# Nanobody mutations at the surface of a cyanobacterial ubiquitin-like domain

A site that mixes acidic side chains with hydrophobic ones poses a chemical problem: a binder must exclude water from the nonpolar parts without leaving buried charges unpaired. The site here, on a ubiquitin-like domain-containing protein from Cyanophyceae, spreads such a mixture across a helix and nearby strands and loops.

Target sequence: METIKVTVRTVDGNFKKTTDVPGDMLIEDFQEQAQELANLSSVPCHLLLSLDKTTKILQGNDTFQGAGIQPGSLLTLTPNAEGGY

Starting nanobody: EVQLVESGGGLVQPGGSLRLSCAASGFTVRFYSMSWVRQAPGKGLEWIGRITLLDIIAYNPSLKSLVTISRDNSKNTLYLQMNSLRAEDTATYYCARAYRHSLKRPGNLSYLDYWGQGTTVTVSS

Co-folded model of the target and the binder:
């Protein structure tokens, strides 16, 4: 089984965790667990992958390997603005 | 080949403590959601708790005060510590692996694809 080391954080910096993730894990399953650890389990979020000059919104139905996430990648939990009413 | 082997069951007096082990082979336990489930004689399956790869632990609320789940990654082994045992805790105890990592419906056994053969705990004077 192939694993990918990633770091996930919140935008405000109050939560940050580095961990190895199986490449076949669904992104939505990881995001759910990361939000639980960050005390954001009821907050709709996007999970963003940092690239050199931009960010990519990860799709929950992809796997880590299928999304092309590389070892050492930084992922950011970002609350959705659209539910702000 | 995925295998799970529970051990540590036996006869224990009421009020006693026992630690069950689940030795895994064919996969790395650290990267899976793992559950403990029990079945008392003549009863259905009862979910005890689950630990995820990110160490998020959920317990059956009726058992939470009696049990602690832990994992030793260097031994590829899952543990269930049970304290203050009662006669109603007499059961066969199983460990099982989930094929999904979801936190939804933690007591839903349908995600559990590999089960051990079980180890029997008898709480009796």
């Amino acid at each position: 089984m192939e694993t990918i080391k990633v770091t996930v954080r919140t935008v405000d910096g109050n939560f940050k965790k580095t961990t190895d993730v199986p490449g076949d894990m669904l992104i939505e399953d990881f995001q759910e667990q990361a939000q639980e650890l960050a005390n954001l389990s009821s907050v709709p979020c996007h999970l963003l992958l940092s690239l050199d000059k931009t960010t990519k919104i990860l799709q929950g139905n992809d796997t880590f390997q299928g999304a092309g996430i590389q070892p050492g990648s930084l992922l950011t939990l970002t609350p959705n603005a659209e539910g702000g009413y | 080949e995925v295998q799970l082997v529970e051990s540590g069951g036996g006869l224990v007096q009421p009020g006693g403590s026992l630690r069950l082990s689940c030795a895994a082979s064919g996969f790395t336990v650290r990267f899976y959601s793992m559950s403990w489930v029990r079945q008392a004689p003549g009863k259905g399956l009862e979910w005890i708790g689950r630990i995820t790869l990110l160490d998020i632990i959920a317990y059956n609320p009726s058992l939470k005060s009696l049990v602690t789940i832990s994992r030793d990654n260097s031994k590829n082994t899952l543990y269930l510590q049970m304290n203050s045992l009662r006669a109603e805790d007499t059961a066969t105890y199983y460990c099982a692996r989930a094929y999904r990592h979801s936190l939804k419906r933690p007591g839903n056994l349908s995600y559990l694809d590999y089960w051990g053969q079980g180890t029997t705990v008898t709480v009796s004077s």

All structures and outcomes below are computed predictions of the interface, not measurements. Each round mutates the reference, meaning the best design so far. Numbering is sequential along each chain and follows no antibody scheme, and residues belong to the binder unless marked as the target's.

## Round 1: threonine 52 to asparagine, leucine 54 to glutamine

Computed against the starting design, this pair of CDR2 mutations is strongly negative for binding. In the reference, Thr52 hydrogen-bonds to target Gln33, while Leu54 lies against target Thr19, Phe30, Gln33 and Leu37. The variant cannot be placed reliably. An amide plausibly suits that largely nonpolar patch poorly, although either mutation could be responsible.

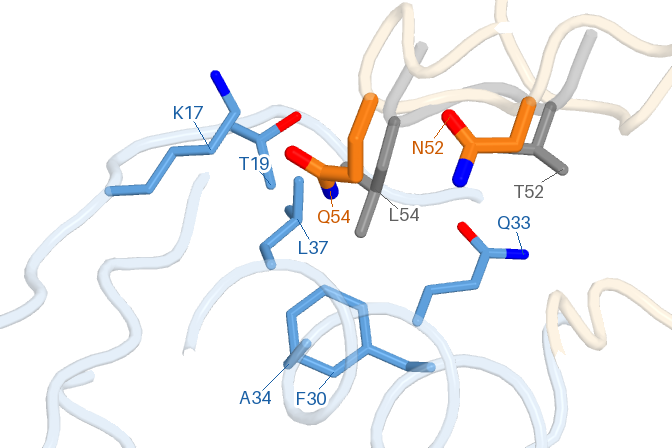
Leucine 54 to glutamine and threonine 52 to asparagine near target Phe30, Gln33 and Leu37, with old side chains gray, new ones orange and target residues blue. In every panel, a dashed line is a polar contact in that particular model; the text follows the consensus of the predictions, so the two can differ.

## Round 2: phenylalanine 31 to leucine, leucine 103 to isoleucine

These mutations are predicted to make a better binder, which becomes the reference. In CDR1, Phe31 touches target Met1, Thr3, Asp20 and Pro22, whereas the smaller Leu31 keeps only Asp20. In CDR3, Ile103 retains leucine's contacts with target Glu32, Gln33 and Glu36. Arg30 gains a hydrogen bond to the target backbone and Leu54 reaches target Lys17, so the benefit may come from the loops settling differently.

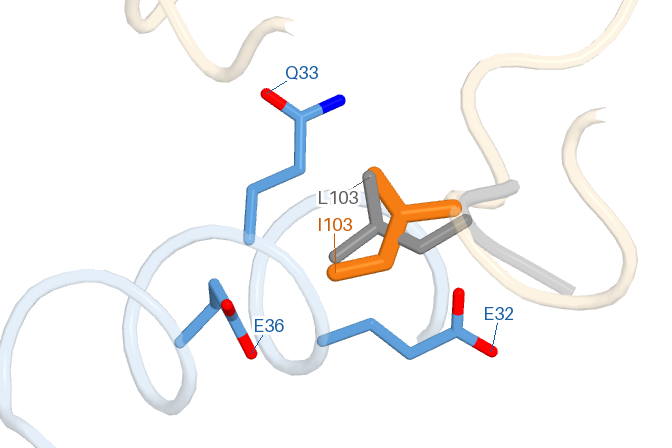
Leucine 103 to isoleucine beside target Glu32, Gln33 and Glu36.

## Round 3: arginine 30 to leucine, tyrosine 32 to asparagine, serine 33 to phenylalanine

With these CDR1 mutations, the binder is expected to hold the target far less firmly. No dependable complex emerges. Leucine cannot reproduce the hydrogen bonds from Arg30 to target Thr19 and Asp20, and asparagine lacks the ring that Tyr32 rests on target Met1. Phenylalanine may also be too bulky where Ser33 grazes target Gln33.

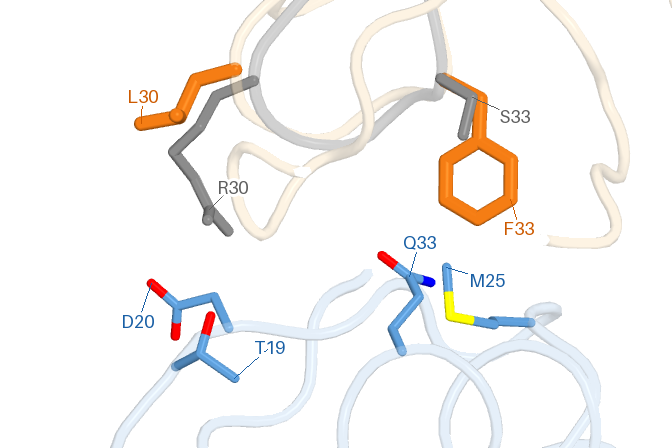
Serine 33 to phenylalanine and arginine 30 to leucine, with target Thr19, Asp20, Met25 and Gln33.

## Round 4: arginine 30 to asparagine, arginine 100 to glycine

Predicted engagement of the target wanes in this variant. Arg100 in CDR3 lies against target Leu26 and forms salt bridges with target Glu28 and Asp29, all of which glycine gives up. Asn30 likewise loses the hydrogen bonds of Arg30. Leaving the acidic pair without a positive partner is a likely cost, though it is not tested alone.

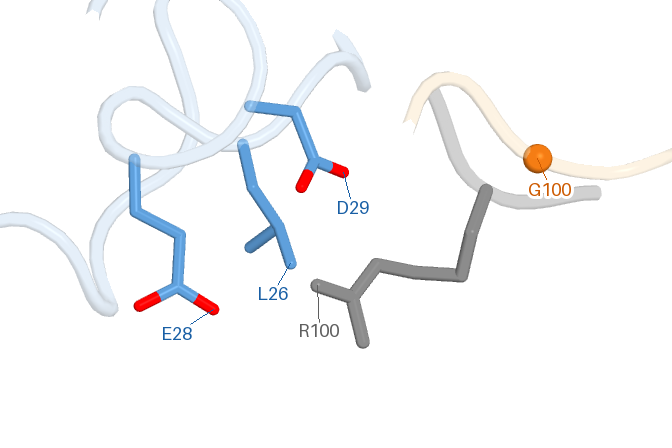
Arginine 100 to glycine beside target Leu26, Glu28 and Asp29.

## Round 5: leucine 31 to phenylalanine, serine 33 to alanine, isoleucine 103 to leucine

This form is predicted to perform worse than the reference. Phe31 recovers target Met1, Thr3 and Pro22, Leu103 keeps the same helix contacts, and Ala33 makes no lasting contact. The bond from Arg30 to the backbone of target Asp20 disappears, as does that from the Ser102 backbone to target Asp29. The variant largely undoes round 2, and wider contact at position 31 does not rescue it.

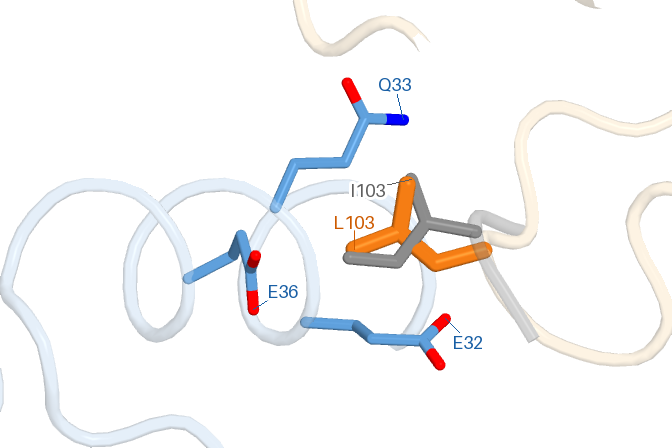
Isoleucine 103 to leucine beside target Glu32, Gln33 and Glu36.

## Round 6: threonine 52 to lysine, serine 102 to asparagine

The computed verdict on this pair is a severely impaired binder. In the reference, Thr52 hydrogen-bonds to target Gln33, and Ser102 to target Asp29 and Glu32. Both replacements are larger and may crowd the helix, but there is no trustworthy model of the complex to check this against.

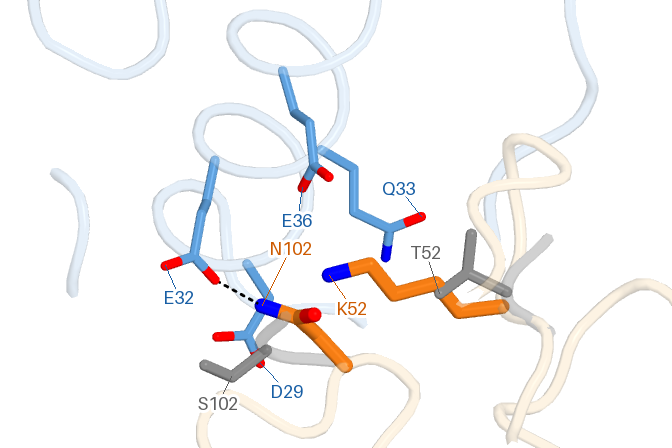
Serine 102 to asparagine and threonine 52 to lysine, with target Asp29, Glu32, Gln33 and Glu36.

## Round 7: isoleucine 57 to leucine, histidine 101 to glutamine

Computed against the reference, these mutations are positive for binding, and both are carried forward. Gln101 keeps histidine's contact with target Met25 and its backbone hydrogen bonds to target Asp29 and Gln33. Position 57 has no stable contact before or after. Elsewhere, Leu31 and Tyr32 reach target Pro22 and Leu53 reaches target Phe30. This nonpolar packing may outweigh hydrogen bonds lost at Arg30 and Ser102.

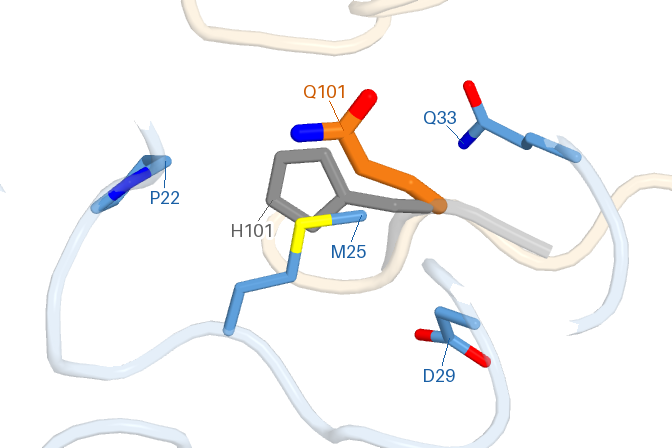
Histidine 101 to glutamine, with target Pro22, Met25, Asp29 and Gln33.

## Round 8: arginine 30 to serine, tyrosine 32 to glutamine

These mutations are predicted to leave binding about the same, and the reference stands. Ser30 loses the hydrogen bond to target Thr19, and Gln32 only brushes target Met1 and Pro22, where tyrosine rested. Either those contacts contribute little, or a regained contact between Leu53 and target Val21 compensates.

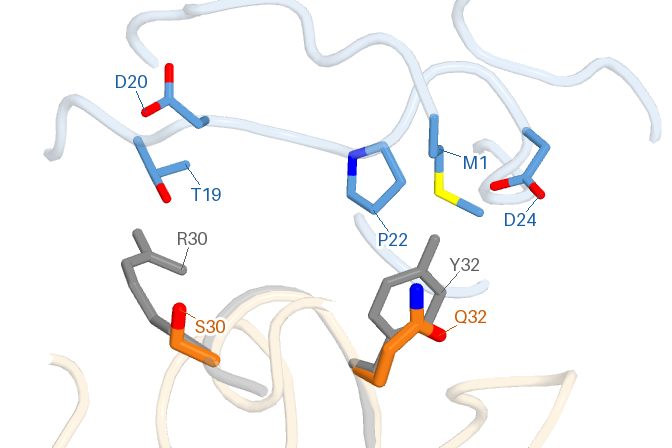
Tyrosine 32 to glutamine and arginine 30 to serine, with target Met1, Thr19 and Pro22.

## Round 9: arginine 30 to asparagine, tyrosine 32 to phenylalanine, threonine 52 to valine

With these mutations, the modelled binder holds the target more firmly and becomes the reference. Asn30 lets go of target Thr19, and Phe32 keeps target Met1 but not Pro22. Val52, similar in shape to threonine, still lies against target Gln33 without hydrogen-bonding to it. Leu53 gains a backbone hydrogen bond to that same glutamine and a contact with target Val21. CDR2 may therefore sit better, though no single mutation can take the credit.

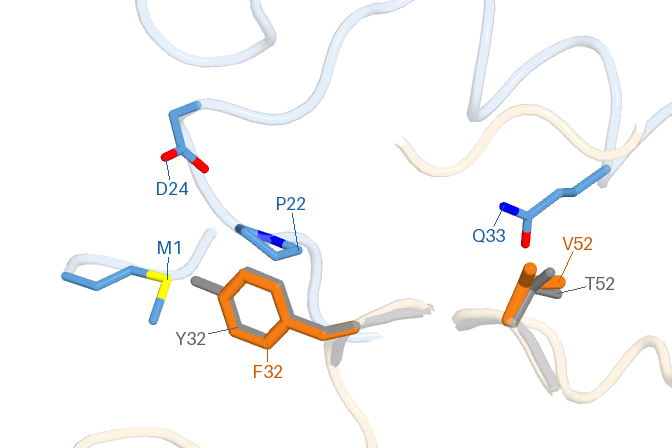
Tyrosine 32 to phenylalanine and threonine 52 to valine, with target Met1, Pro22 and Gln33.

## Round 10: phenylalanine 27 to asparagine, isoleucine 103 to lysine

Predicted engagement falls sharply in this variant. Lys103 forms a salt bridge with target Glu36, and Lys104 another with target Glu32, but isoleucine's packing against target Gln33 is lost. Exposed salt bridges often repay little of their desolvation cost. Phe27 makes no sustained target contact, so any harm from replacing it is probably indirect, perhaps through the shape of CDR1.

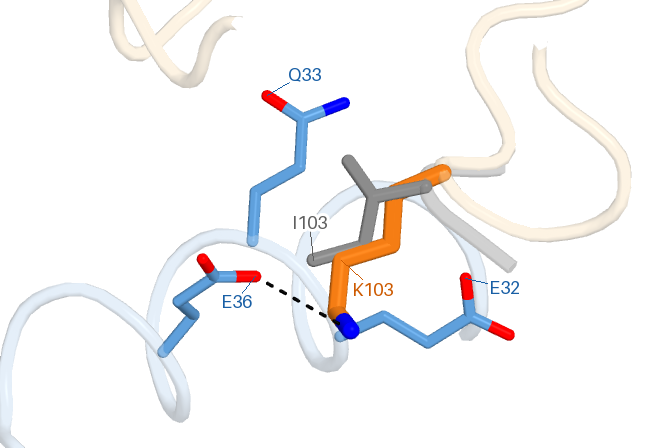
Isoleucine 103 to lysine beside target Glu32, Gln33 and Glu36.

## Round 11: leucine 54 to isoleucine, isoleucine 56 to glutamine, lysine 104 to histidine

In the prediction, this form performs far worse than the reference. Ile54 keeps target Gln33 and Leu37 but loses leucine's reach to target Lys17, Thr19, Phe30 and Ala34. Gln56 abandons the contacts of Ile56 with target Gln33, Glu36 and Leu37, while His104 still touches target Glu32. The shrunken CDR2 footprint is the likeliest explanation.

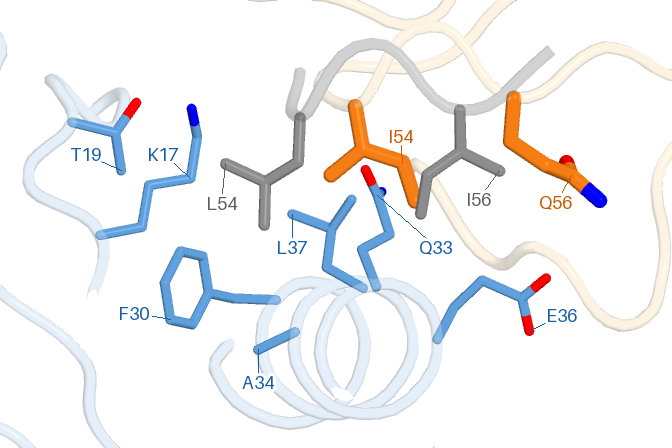
Leucine 54 to isoleucine and isoleucine 56 to glutamine, with target Phe30, Gln33, Glu36 and Leu37.

## Round 12: leucine 53 to isoleucine, isoleucine 103 to arginine

The computed verdict here is a greatly weakened binder. Leu53 spans target Val21, Pro22, Met25 and Phe30, of which isoleucine, branching closer to the backbone, retains only Met25. Arg103 merely skims target Glu32, losing the packing and backbone hydrogen bond of Ile103. Complementary charge apparently cannot make up for poorer fit in both loops.

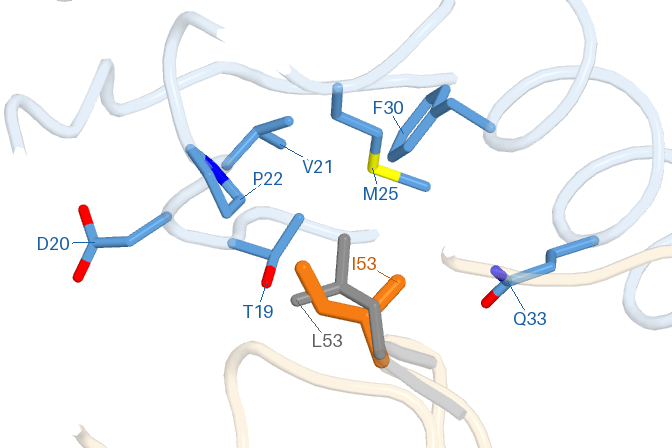
Leucine 53 to isoleucine, with target Val21, Pro22, Met25 and Phe30.

## Round 13: leucine 54 to tyrosine, glutamine 101 to valine

Relative to the reference, the computed effect of this pair on binding is strongly negative. The variant finds no convincing placement. Tyrosine may be too large for the space Leu54 fills between the target's strand and helix, and valine may disturb the backbone through which Gln101 bonds to target Asp29 and Gln33.

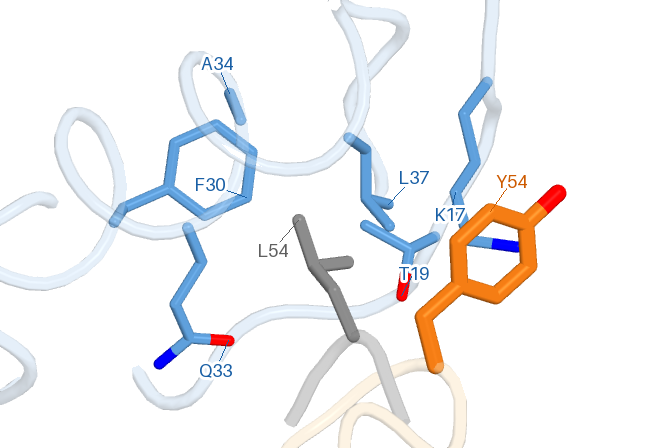
Leucine 54 to tyrosine, overlaid on the earlier design's pose, with target Thr19, Phe30 and Leu37.

## Round 14: phenylalanine 32 to histidine, valine 52 to threonine, isoleucine 103 to leucine

These mutations are predicted to yield a poorer binder. His32 loses target Met1, while Leu103 matches the contacts of isoleucine. Thr52 regains its hydrogen bond to target Gln33 as the Leu53 backbone loses its own. This reverses the exchange in round 9 and suggests, without isolating it, that the backbone bond is the more useful one.

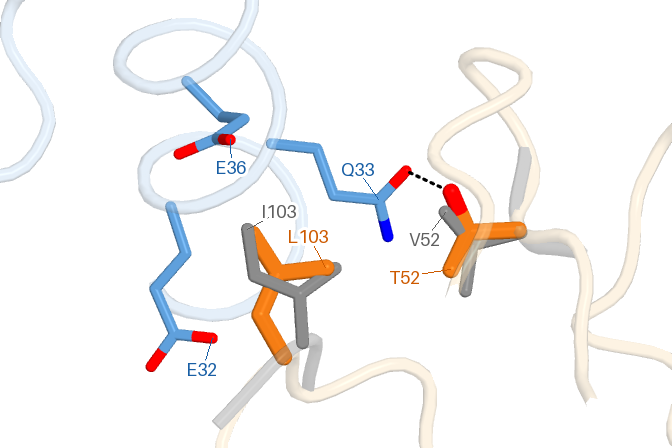
Isoleucine 103 to leucine and valine 52 to threonine, with target Glu32, Gln33 and Glu36.

## Round 15: leucine 31 to glutamine, leucine 53 to tyrosine

With this pair, the binder is expected to grip the target much less firmly. Gln31 shifts from target Asp20 to Met1 and Pro22. Tyr53 keeps leucine's packing partners and adds hydrogen bonds to target Thr19 and the backbone of target Asp20 and Val21. However, Leu54 loses target Phe30 and Ala34, so the larger ring may win its contacts by displacing its neighbor.

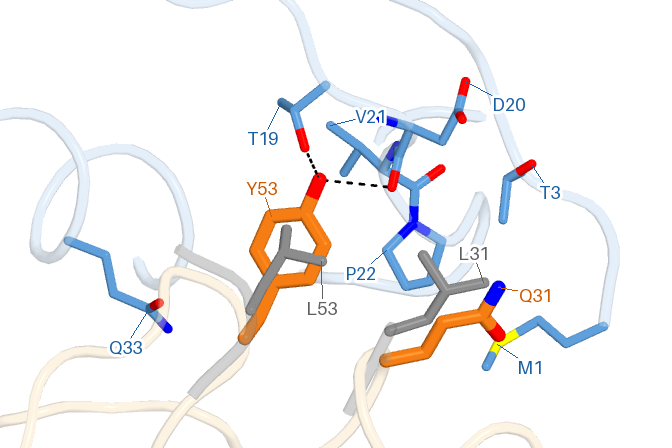
Leucine 53 to tyrosine and leucine 31 to glutamine, with target Met1, Thr19, Asp20, Val21 and Pro22.

## Round 16: leucine 31 to isoleucine, phenylalanine 32 to tryptophan, arginine 100 to lysine

Modelled engagement drops steeply in this variant. Lys100 preserves the salt bridges to target Glu28 and Asp29 but loses target Leu26. Ile31 trades target Asp20 for Pro22, and Trp32 stays on target Met1. These modest contact changes do not explain so large a loss.

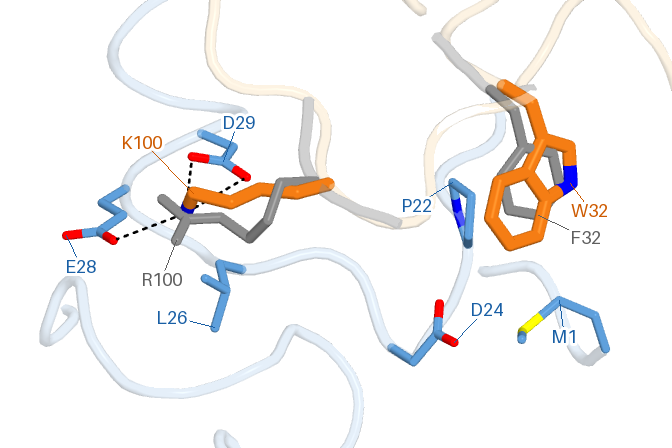
Arginine 100 to lysine and phenylalanine 32 to tryptophan, with target Met1, Leu26, Glu28 and Asp29.

## Round 17: leucine 54 to serine, isoleucine 56 to methionine

This form is predicted to perform far worse than the reference, and its position on the target is uncertain. Serine is probably too small and polar to cover target Phe30, Ala34 and Leu37 as Leu54 does. Flexible methionine may also settle less readily than Ile56 against target Gln33, Glu36 and Leu37.

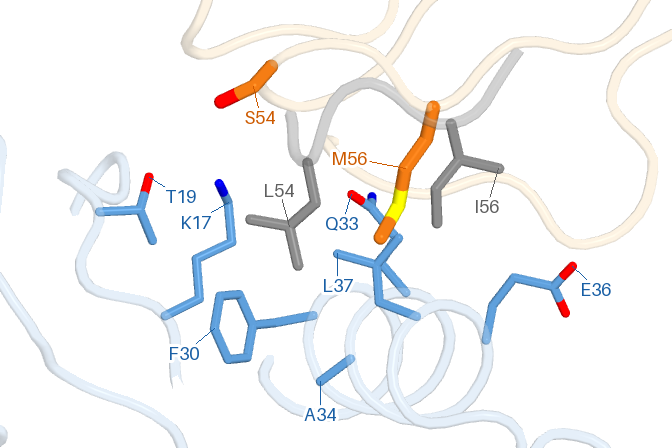
Leucine 54 to serine and isoleucine 56 to methionine, overlaid on the earlier design's pose, with target Phe30, Glu36 and Leu37.

## The resulting design

The best design is the reference from round 9, which also carries the mutations of rounds 2 and 7. It differs from the start by Asn30, Leu31, Phe32, Val52, Leu57, Gln101 and Ile103. Its interface is modelled with confidence, and it is predicted to bind far better than the starting nanobody.

Final sequence: EVQLVESGGGLVQPGGSLRLSCAASGFTVNLFSMSWVRQAPGKGLEWIGRIVLLDILAYNPSLKSLVTISRDNSKNTLYLQMNSLRAEDTATYYCARAYRQSIKRPGNLSYLDYWGQGTTVTVSS

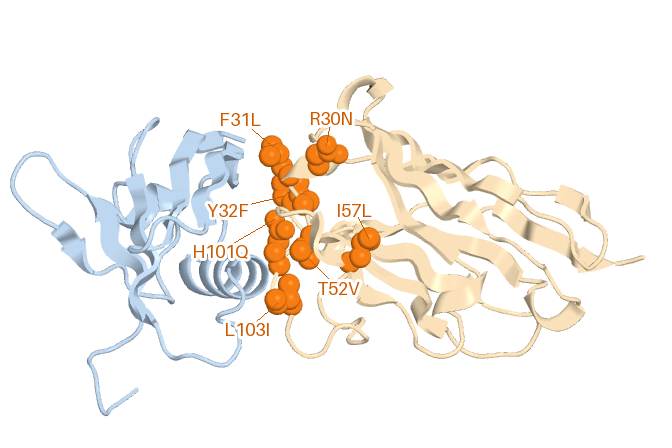
The whole final complex, with the target pale blue, the binder pale orange and side chains that differ from the start as orange spheres.

## What this target wants from a binder

The predictions favor an aliphatic CDR2. Leu53 covers target Val21, Pro22, Met25 and Phe30, Leu54 fits between strand and helix, and Ile56 lies along the helix. Every variant that alters one of these fares far worse, although always alongside other mutations. The best design pairs them with a compact valine at position 52, against target Gln33.

In CDR3, the predictions favor arginine at position 100, which both pairs with target Glu28 and Asp29 and touches target Leu26. Glutamine at 101, serine at 102 and isoleucine at 103 supply packing and hydrogen bonds along the helix. CDR1 appears more tolerant at positions 30 and 32: Arg30 is dispensable, and Leu31 and Phe32 make only limited contact in the best design.

The predictions argue against polar, aromatic or differently branched replacements for the leucines at 53 and 54, against longer side chains at 52, and against trading packing at 103 for positive charge. Despite the acidity of the site, they favor close nonpolar fit and backbone hydrogen bonds around target Gln33 over additional salt bridges.